Researcher: A single phenylalanine is the only aromatic residue in this largely helical site on an acylphosphatase from Planctomycetia.

The target sequence is: MIRRDVIYRGRVQGVGFRWTTNHIAKNFDVNGTVENRTDGTVYLVVEGQLEEVDAFMLAIKGRMKNNIKDVSVTDSTSSGNFGDFRVNY

The starting binder, a nanobody, is: EVQLVESGGGLVQPGGSLRLSCAASGYISSISGMGWYRQAPGKGREFVAAISRRGRTDYADSVKGRFTISRDNSKNTVYLQMNSLRAEDTAVYYCAAHEKGRVYTEYWGQGTQVTVSS

A model of the two together, with the target as the first chain:
């Protein structure tokens, strides 16, 4: 079980990014949250098996490719703190 | 380093079918997922389909139900079966591969032209 903290930069707020991410998450065995930050970025926390997390992030990348200009990823060991995937407001 | 070679593009009538292939070579043990993107003239590169090492698939809404991605791990080759082709599917199709654990490390093929025209 791994954890990724991901910061998306670009035209990522006000374009359905959070809703798209939450929709995608329903098709993968992942837990975590996605939220808008006041600096204009989208912050994703995702936990799961490496192959599931890779596939989940690839799906986001594919759908939001033209909106994402930069991505920062921090890898860590899963905290176990999430039981589902949800949008934080 | 990974090399990707696409094949199978061409000219086809609306409603027709094509099968694209993408063969991977080089340091292929590092690849977690492969997929297809396309770029029409004057437009940005658009996601089409992806397949993970374990066979999980994902599709753009515009191609779902018409295109099928598959993988032959013994040949390190990914296929895109494109059925019910439409004029709007006309594009250069690019194979992409993504590094295990680092999905933003990408390898790209040179592209293969698909033209759907009566």
């Amino acid at each position: 079980m791994i954890r990724r903290d991901v910061i998306y930069r670009g035209r990522v707020q006000g374009v359905g990014f959070r809703w798209t991410t939450n929709h995608i998450a329903k098709n993968f065995d992942v837990n975590g949250t996605v939220e808008n930050r006041t600096d204009g970025t989208v912050y994703l926390v995702v936990e799961g098996q490496l192959e599931e997390v890779d596939a989940f992030m690839l799906a986001i990348k594919g759908r939001m490719k033209n909106n994402i200009k930069d991505v920062s990823v921090t890898d860590s060991t899963s905290s176990g703190n999430f039981g589902d995937f949800r949008v934080n407001y | 380093e990974v090399q990707l070679v696409e094949s199978g593009g061409g000219l086809v009538q609306p409603g027709g079918s094509l099968r694209l292939s993408c063969a991977a070579s080089g340091y292929i043990s590092s690849i977690s997922g492969m997929g297809w993107y396309r770029q029409a003239p004057g437009k940005g590169r658009e996601f089409v389909a992806a397949i993970s090492r374990r066979g999980r698939t994902d599709y753009a809404d515009s191609v779902k139900g018409r295109f099928t991605i598959s993988r032959d791990n013994s040949k390190n080759t990914v296929y895109l079966q494109m059925n019910s082709l439409r004029a709007e599917d006309t594009a250069v199709y690019y194979c992409a591969a993504h590094e295990k654990g680092r999905v933003y490390t990408e390898y790209w093929g040179q592209g293969t032209q698909v033209t759907v025209s009566s």

Modeller: All structures and effects here come from structure prediction, not measurement, and real binding may differ. Numbering runs sequentially along each chain rather than by an antibody scheme, and every substitution is in the binder. The template is the best design so far.

Researcher: Which way does affinity move with G33S/G101W/R102G?

Modeller: Downward, in the prediction. Binder Gly101 in CDR3 hydrogen-bonds through its backbone to target Arg4 and Asp54, while the mutant cannot be placed reliably. Tryptophan may crowd that close approach, though the other substitutions could be responsible.

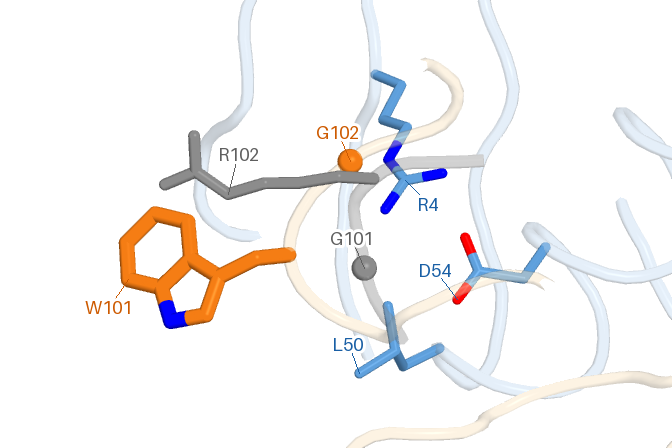
G101W/R102G near target Arg4, Leu50 and Asp54, with old side chains gray, new ones orange and target residues blue. The close-ups each come from a single predicted structure, whose polar contacts are dashed; only those that persist from model to model count as bonds in the text.

Researcher: Should I expect H98L to leave binding intact, or change it?

Modeller: Expect a change for the worse. Binder His98 in CDR3 rests against target Leu58 and Lys61. With leucine, no dependable pose emerges on this template, so there are no new contacts to explain the loss.

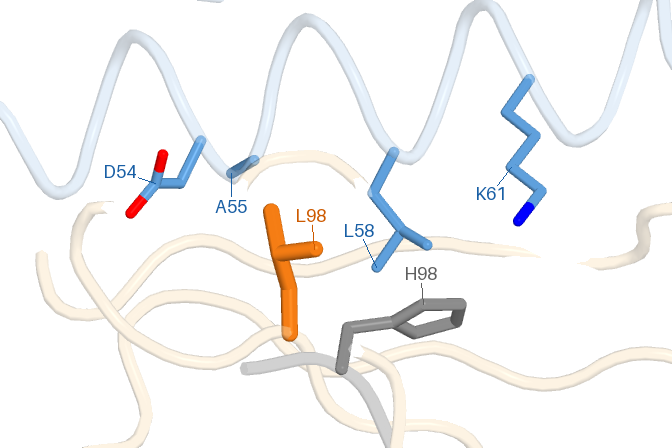
H98L beside target Asp54, Ala55, Leu58 and Lys61.

Researcher: Does the R56N/T57A/V103P mutant bind more tightly than the template?

Modeller: Yes, far more tightly by prediction, and it becomes the template. In CDR2, Asn56 keeps arginine's packing against target Phe28, but replaces a salt bridge to target Glu52 and a bond to Asn27's backbone with hydrogen bonds to Asp29 and Glu52. A short amide may suit that acidic pair. Binder Ala57 only grazes the target, while Pro103 in CDR3 keeps target Met57 and trades Asp54 and Leu58 for Arg4. The pose shifts too, so no single substitution earns the credit.

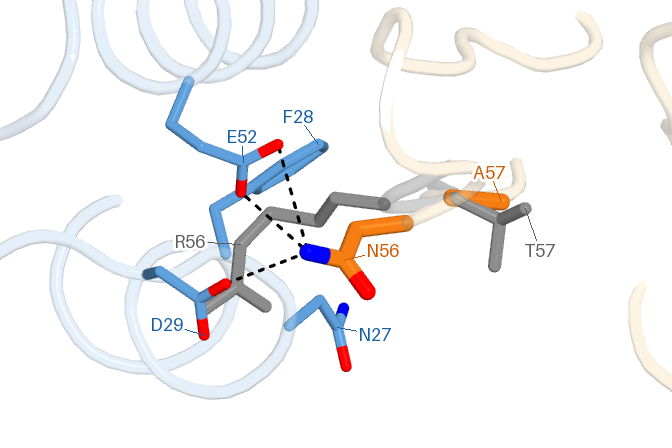
R56N/T57A near target Asn27, Phe28, Asp29 and Glu52, with the old binder laid onto the new pose.

Researcher: Is G33A deleterious to binding?

Modeller: No, it is predicted to be advantageous, and is carried forward. Gly33 in CDR1 scarcely reaches target Leu58, whereas alanine packs against both Ala55 and Leu58. Its methyl group probably fills a small hydrophobic gap beside that helix.

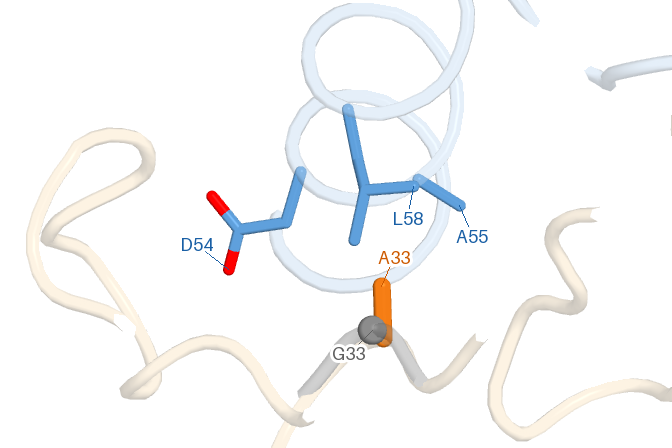
G33A beside target Asp54, Ala55 and Leu58.

Researcher: Where does affinity go with T105H?

Modeller: Nowhere much in the prediction, so the template stands. Neither threonine nor histidine at this CDR3 position keeps in contact with the target.

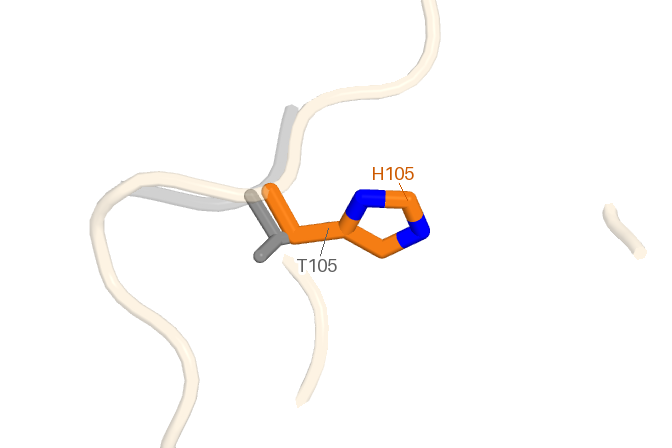
T105H, with no target residue close enough to draw.

Researcher: Would A33G/S52D leave binding intact?

Modeller: No, modelled binding is far worse. Ser52 in CDR2 packs against target Phe28 and hydrogen-bonds to target Glu52. The mutant adopts another pose, with both new residues merely brushing target His23. Aspartate might be repelled by the glutamate, but the helpful methyl of binder Ala33 is also gone.

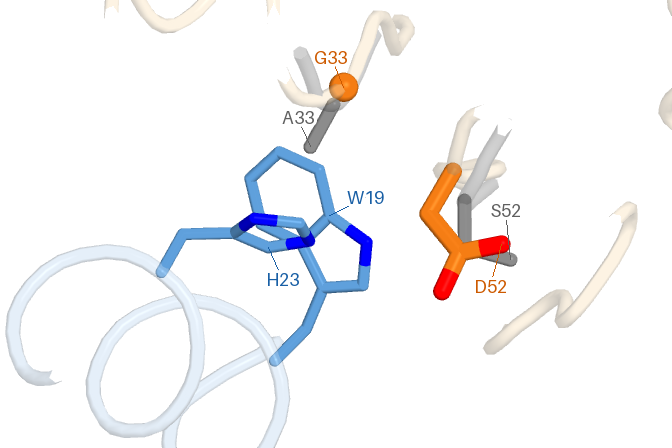
A33G/S52D with target Trp19 and His23, the old binder laid onto the new pose.

Researcher: Does H98L/Y104L bind more tightly than the template?

Modeller: Yes, the prediction is tighter, and both substitutions are kept. In CDR3, position 98 moves its contact from target Leu58 to Asp54, while Leu104 keeps target Val71 and exchanges Lys61 for Val73. Leucine plausibly suits those two strand valines. Since H98L alone hurts the starting design, either its partner or the altered template may make the difference.

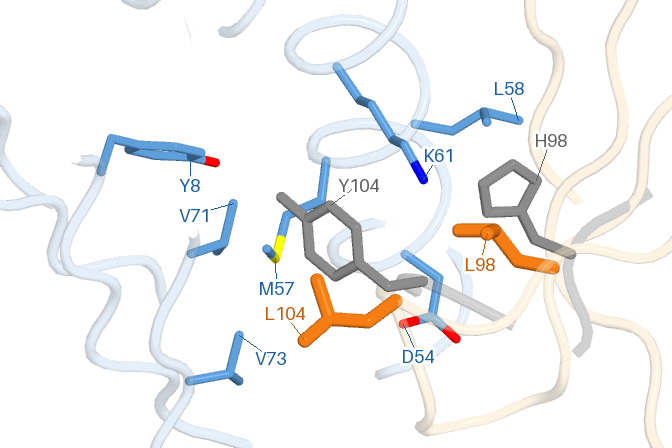
H98L/Y104L among target Asp54, Leu58, Lys61, Val71 and Val73.

Researcher: Is I51L/E106W deleterious?

Modeller: Yes, severely so in the prediction. Glu106 in CDR3 forms a salt bridge with target Lys61; tryptophan instead lies against Lys61 and Leu58, and binder Ala33 loses its contact with that leucine. CDR2 position 51 only skims target Ala55 either way. The bulky ring may disturb nearby packing, but I51L could also matter.

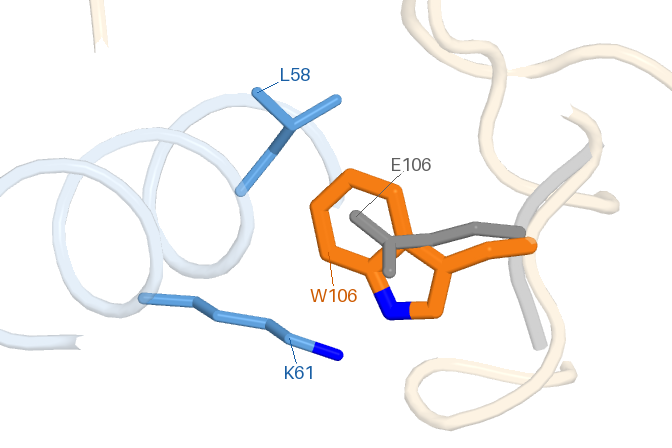
E106W beside target Leu58 and Lys61.

Researcher: In which direction does S52E/R54N move affinity?

Modeller: Steeply downward, as computed. Binder Ser52 gives up target Phe28 and Glu52, and binder Arg54 its salt bridge with target Asp29. In a different pose, the new glutamate reaches target Asn22 and Lys26, while the asparagine has no lasting partner. A more negative CDR2 probably fits the original acidic patch poorly.

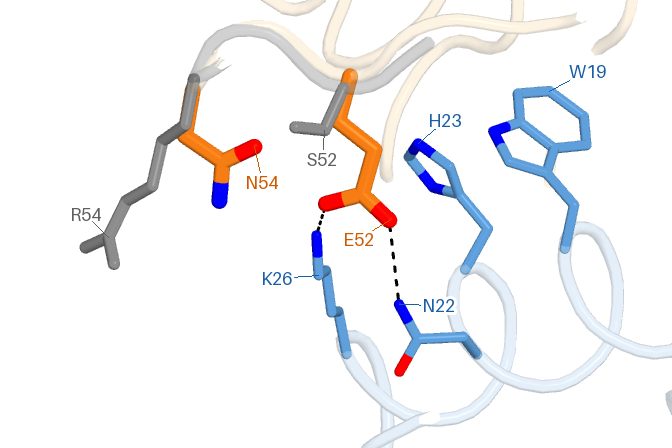
S52E/R54N with target Trp19, Asn22, His23 and Lys26, the old binder laid onto the new pose.

Researcher: Should I expect S32N/S52T/L104Y to change binding?

Modeller: Yes, expect it to be much worse. In the template, Ser32 in CDR1 hydrogen-bonds to target Asp54, binder Ser52 meets target Phe28, and binder Leu104 covers the target's strand valines. The mutant has no trustworthy pose. Threonine's extra methyl may not fit at 52, but the cause is unresolved.

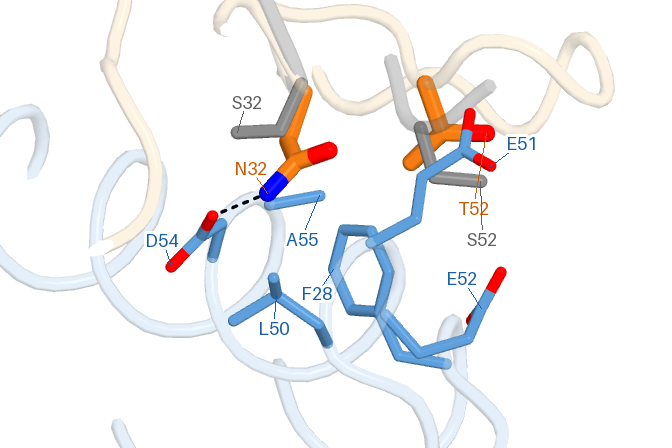
S32N/S52T near target Phe28, Glu51, Glu52 and Asp54.

Researcher: Does A57S/P103S hold the target more tightly?

Modeller: No, less tightly by prediction. Binder position 57 stays at the fringe of target Asn27 and Phe28. Binder Pro103 packs against target Arg4, Met57 and Val73, and serine keeps none of these, so losing the rigid, nonpolar ring is the likelier cause.

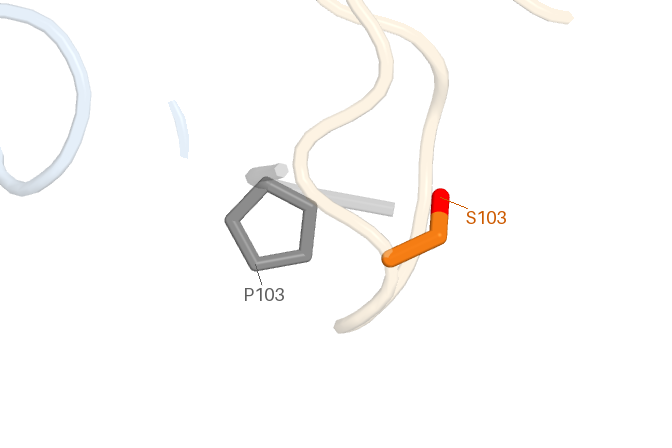
P103S, with the old binder laid onto the new pose and no target residue close enough to draw.

Researcher: Is M34L/I51L/S52G harmful to binding?

Modeller: Yes, the predicted harm is large. Binder positions 34 and 51 hardly meet the target before or after. Glycine at 52 loses serine's packing and hydrogen bond, and nearby binder Asn56 lets go of target Phe28 and Asp29. The serine may help organize CDR2, although this mutant does not isolate it.

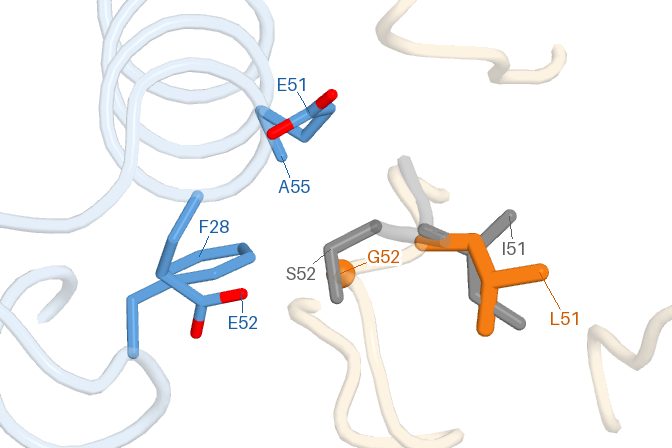
I51L/S52G near target Phe28, Glu51, Glu52 and Ala55.

Researcher: Which way does affinity go with S32L/L98N/G101A?

Modeller: Far downward in the prediction. Binder Leu32 lies against target Leu50, Glu51 and Asp54 without serine's hydrogen bond, and binder Ala101 loses glycine's backbone bond to that same aspartate. Binder position 98 shifts from target Asp54 to Leu58. Depriving the carboxylate of its donors while covering it with leucine could be costly.

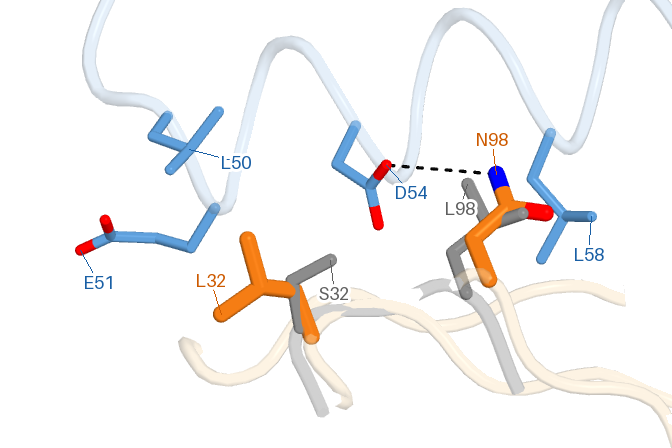
S32L/L98N beside target Leu50, Glu51, Asp54 and Leu58.

Researcher: Should S32N/R54I/L98T leave binding intact, or change it?

Modeller: It is expected to leave it about intact, and the template stays. Binder Asn32 preserves the hydrogen bond to target Asp54 and adds one to Leu50's backbone. Binder Ile54 still meets target Glu52 but cannot form the salt bridge to Asp29, and binder Thr98 rests on target Leu58. Gains and losses may cancel.

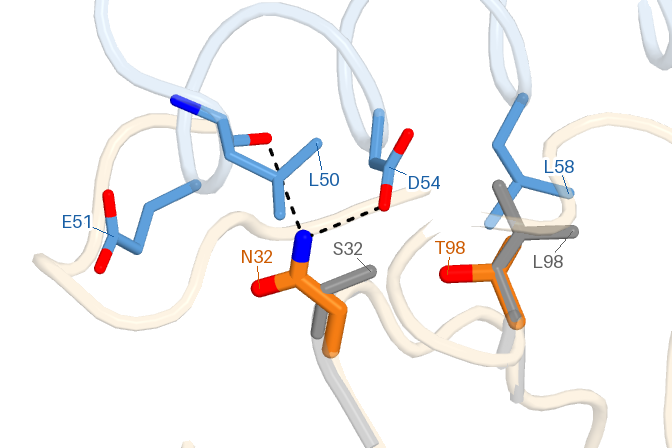
S32N/L98T beside target Leu50, Glu51, Asp54 and Leu58.

Researcher: Does I28T/M34S/E99L bind more tightly than the template?

Modeller: Yes, as modelled, and it becomes the template. Direct contacts do not explain it: positions 28 and 34 in CDR1 and 99 in CDR3 have little or no target contact either way. Elsewhere, binder Lys100 gains a salt bridge to target Glu51 and binder Leu104 a backbone hydrogen bond to target Lys61, though some packing is lost. Removing a negative charge near target Asp54 might help.

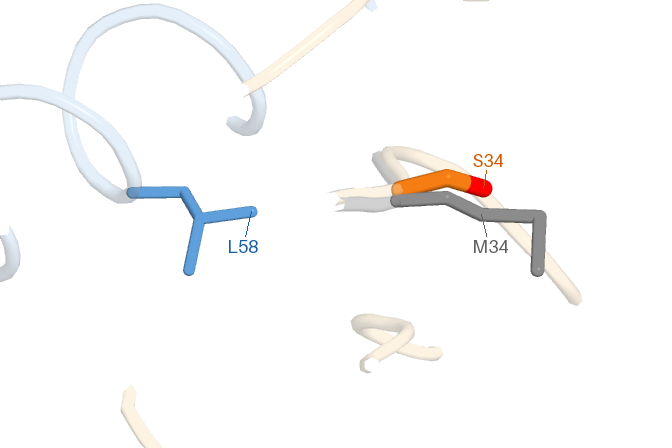
M34S near target Leu58.

Researcher: Is E106I deleterious?

Modeller: No, it is predicted to be roughly neutral, and is not adopted. Isoleucine loses the salt bridge with target Lys61 but packs against Lys61 and Leu58. Nonpolar contact may compensate, which suggests that the lost bridge alone does not explain I51L/E106W.

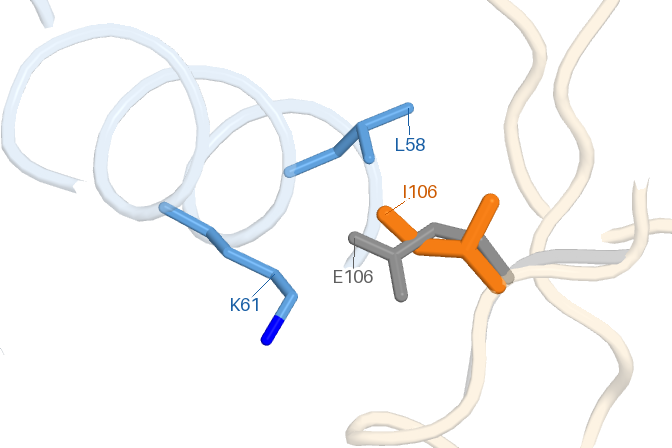
E106I beside target Leu58 and Lys61.

Researcher: How does affinity move with R53T?

Modeller: Computed affinity stays about level, so the template is unchanged. Threonine in CDR2 keeps arginine's packing against target Glu51 without its salt bridge, which therefore seems dispensable.

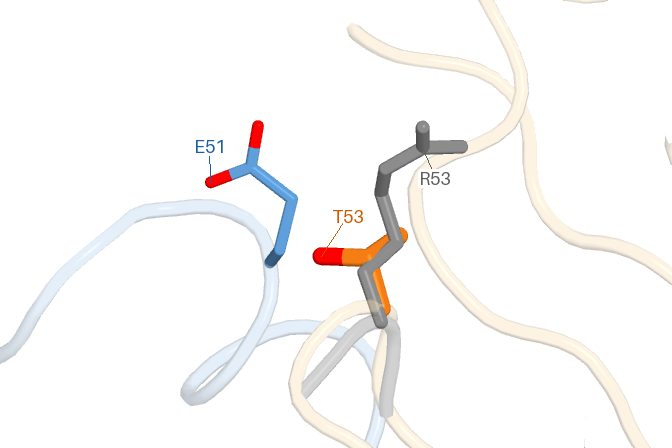
R53T beside target Glu51.

Researcher: Should I expect R53F/D58K/Y59D to preserve binding or alter it?

Modeller: Expect it to worsen. In CDR2, Phe53 still meets target Glu51, but Lys58 puts a positive charge beside target Arg63, where aspartate forms a salt bridge. Binder Asp59 also lacks tyrosine's backbone hydrogen bond to that arginine. Charge repulsion is a plausible cause, though not an isolated one.

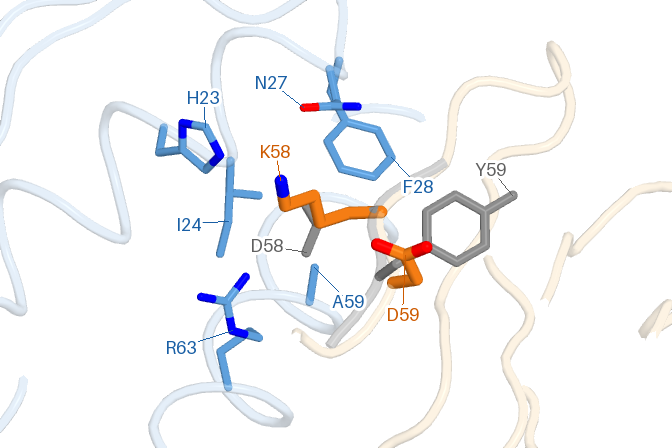
D58K/Y59D among target His23, Ile24, Asn27, Phe28, Ala59 and Arg63.

Researcher: Does S32K/I51T/Y59F bind more tightly?

Modeller: No, predicted binding is weaker. Binder Lys32 replaces serine's hydrogen bond to target Asp54 with a salt bridge, but binder Lys100 loses its bridge to target Glu51, and binder Ser52 slips off target Phe28. Binder Thr51 remains marginal, and binder Phe59 keeps the backbone bond to target Arg63. The long lysine may unsettle its neighbours, or threonine may reshape CDR2.

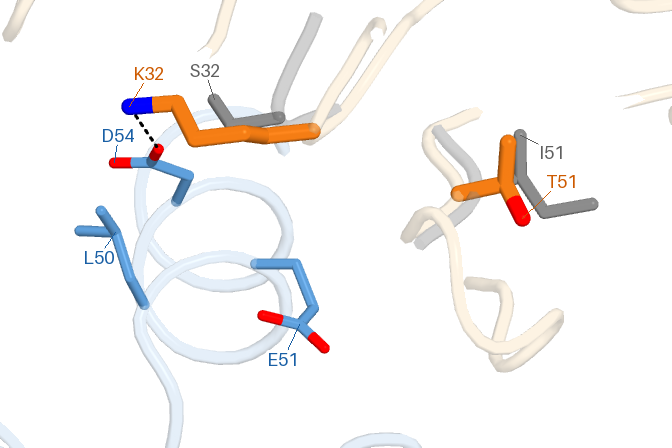
S32K/I51T with target Leu50, Glu51 and Asp54.

Researcher: Which design is best overall?

Modeller: The template carrying I28T/G33A/M34S/R56N/T57A/H98L/E99L/V103P/Y104L, which is predicted to bind far better than the starting nanobody.

Its sequence is: EVQLVESGGGLVQPGGSLRLSCAASGYTSSISASGWYRQAPGKGREFVAAISRRGNADYADSVKGRFTISRDNSKNTVYLQMNSLRAEDTAVYYCAALLKGRPLTEYWGQGTQVTVSS

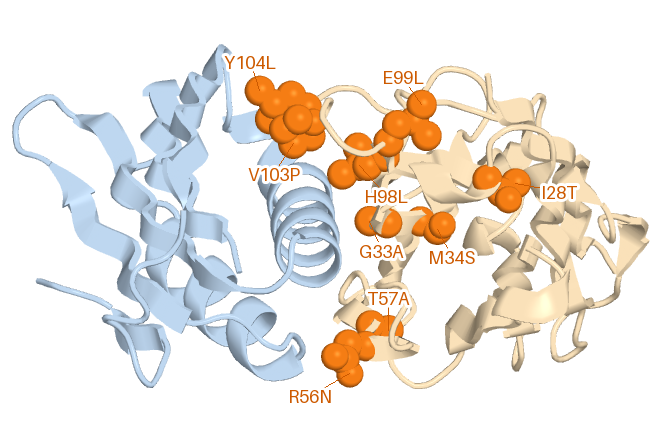
The whole final complex, with the target pale blue, the binder pale orange and side chains that differ from the start as orange spheres.

Researcher: What does this target want from a binder?

Modeller: Around target Phe28, Asp29 and Glu52, the predictions favor compact hydrogen-bonding side chains, namely binder Ser52 and Asn56. Every mutant replacing that serine fares far worse, though always with other substitutions present. Target Arg63 appears to prefer an acidic partner, binder Asp58, with framework Phe47 packed alongside.

Along the target helix bearing Asp54 and Ala55, they favor a small hydrogen-bond donor at binder position 32 and alanine at 33. Against the target's strands, they favor nonpolar CDR3 residues: Pro103 on target Arg4, and Leu104 on target Val71 and Val73. Binder position 98 seems to depend on context, and the salt bridge from either 53 or 106 can go, as R53T and E106I show.

Judging from combined substitutions, the predictions advise against acid at binder position 52, positive charge at 58, long side chains at 32, tryptophan at 106, and replacing Ile51, Gly101 or Pro103.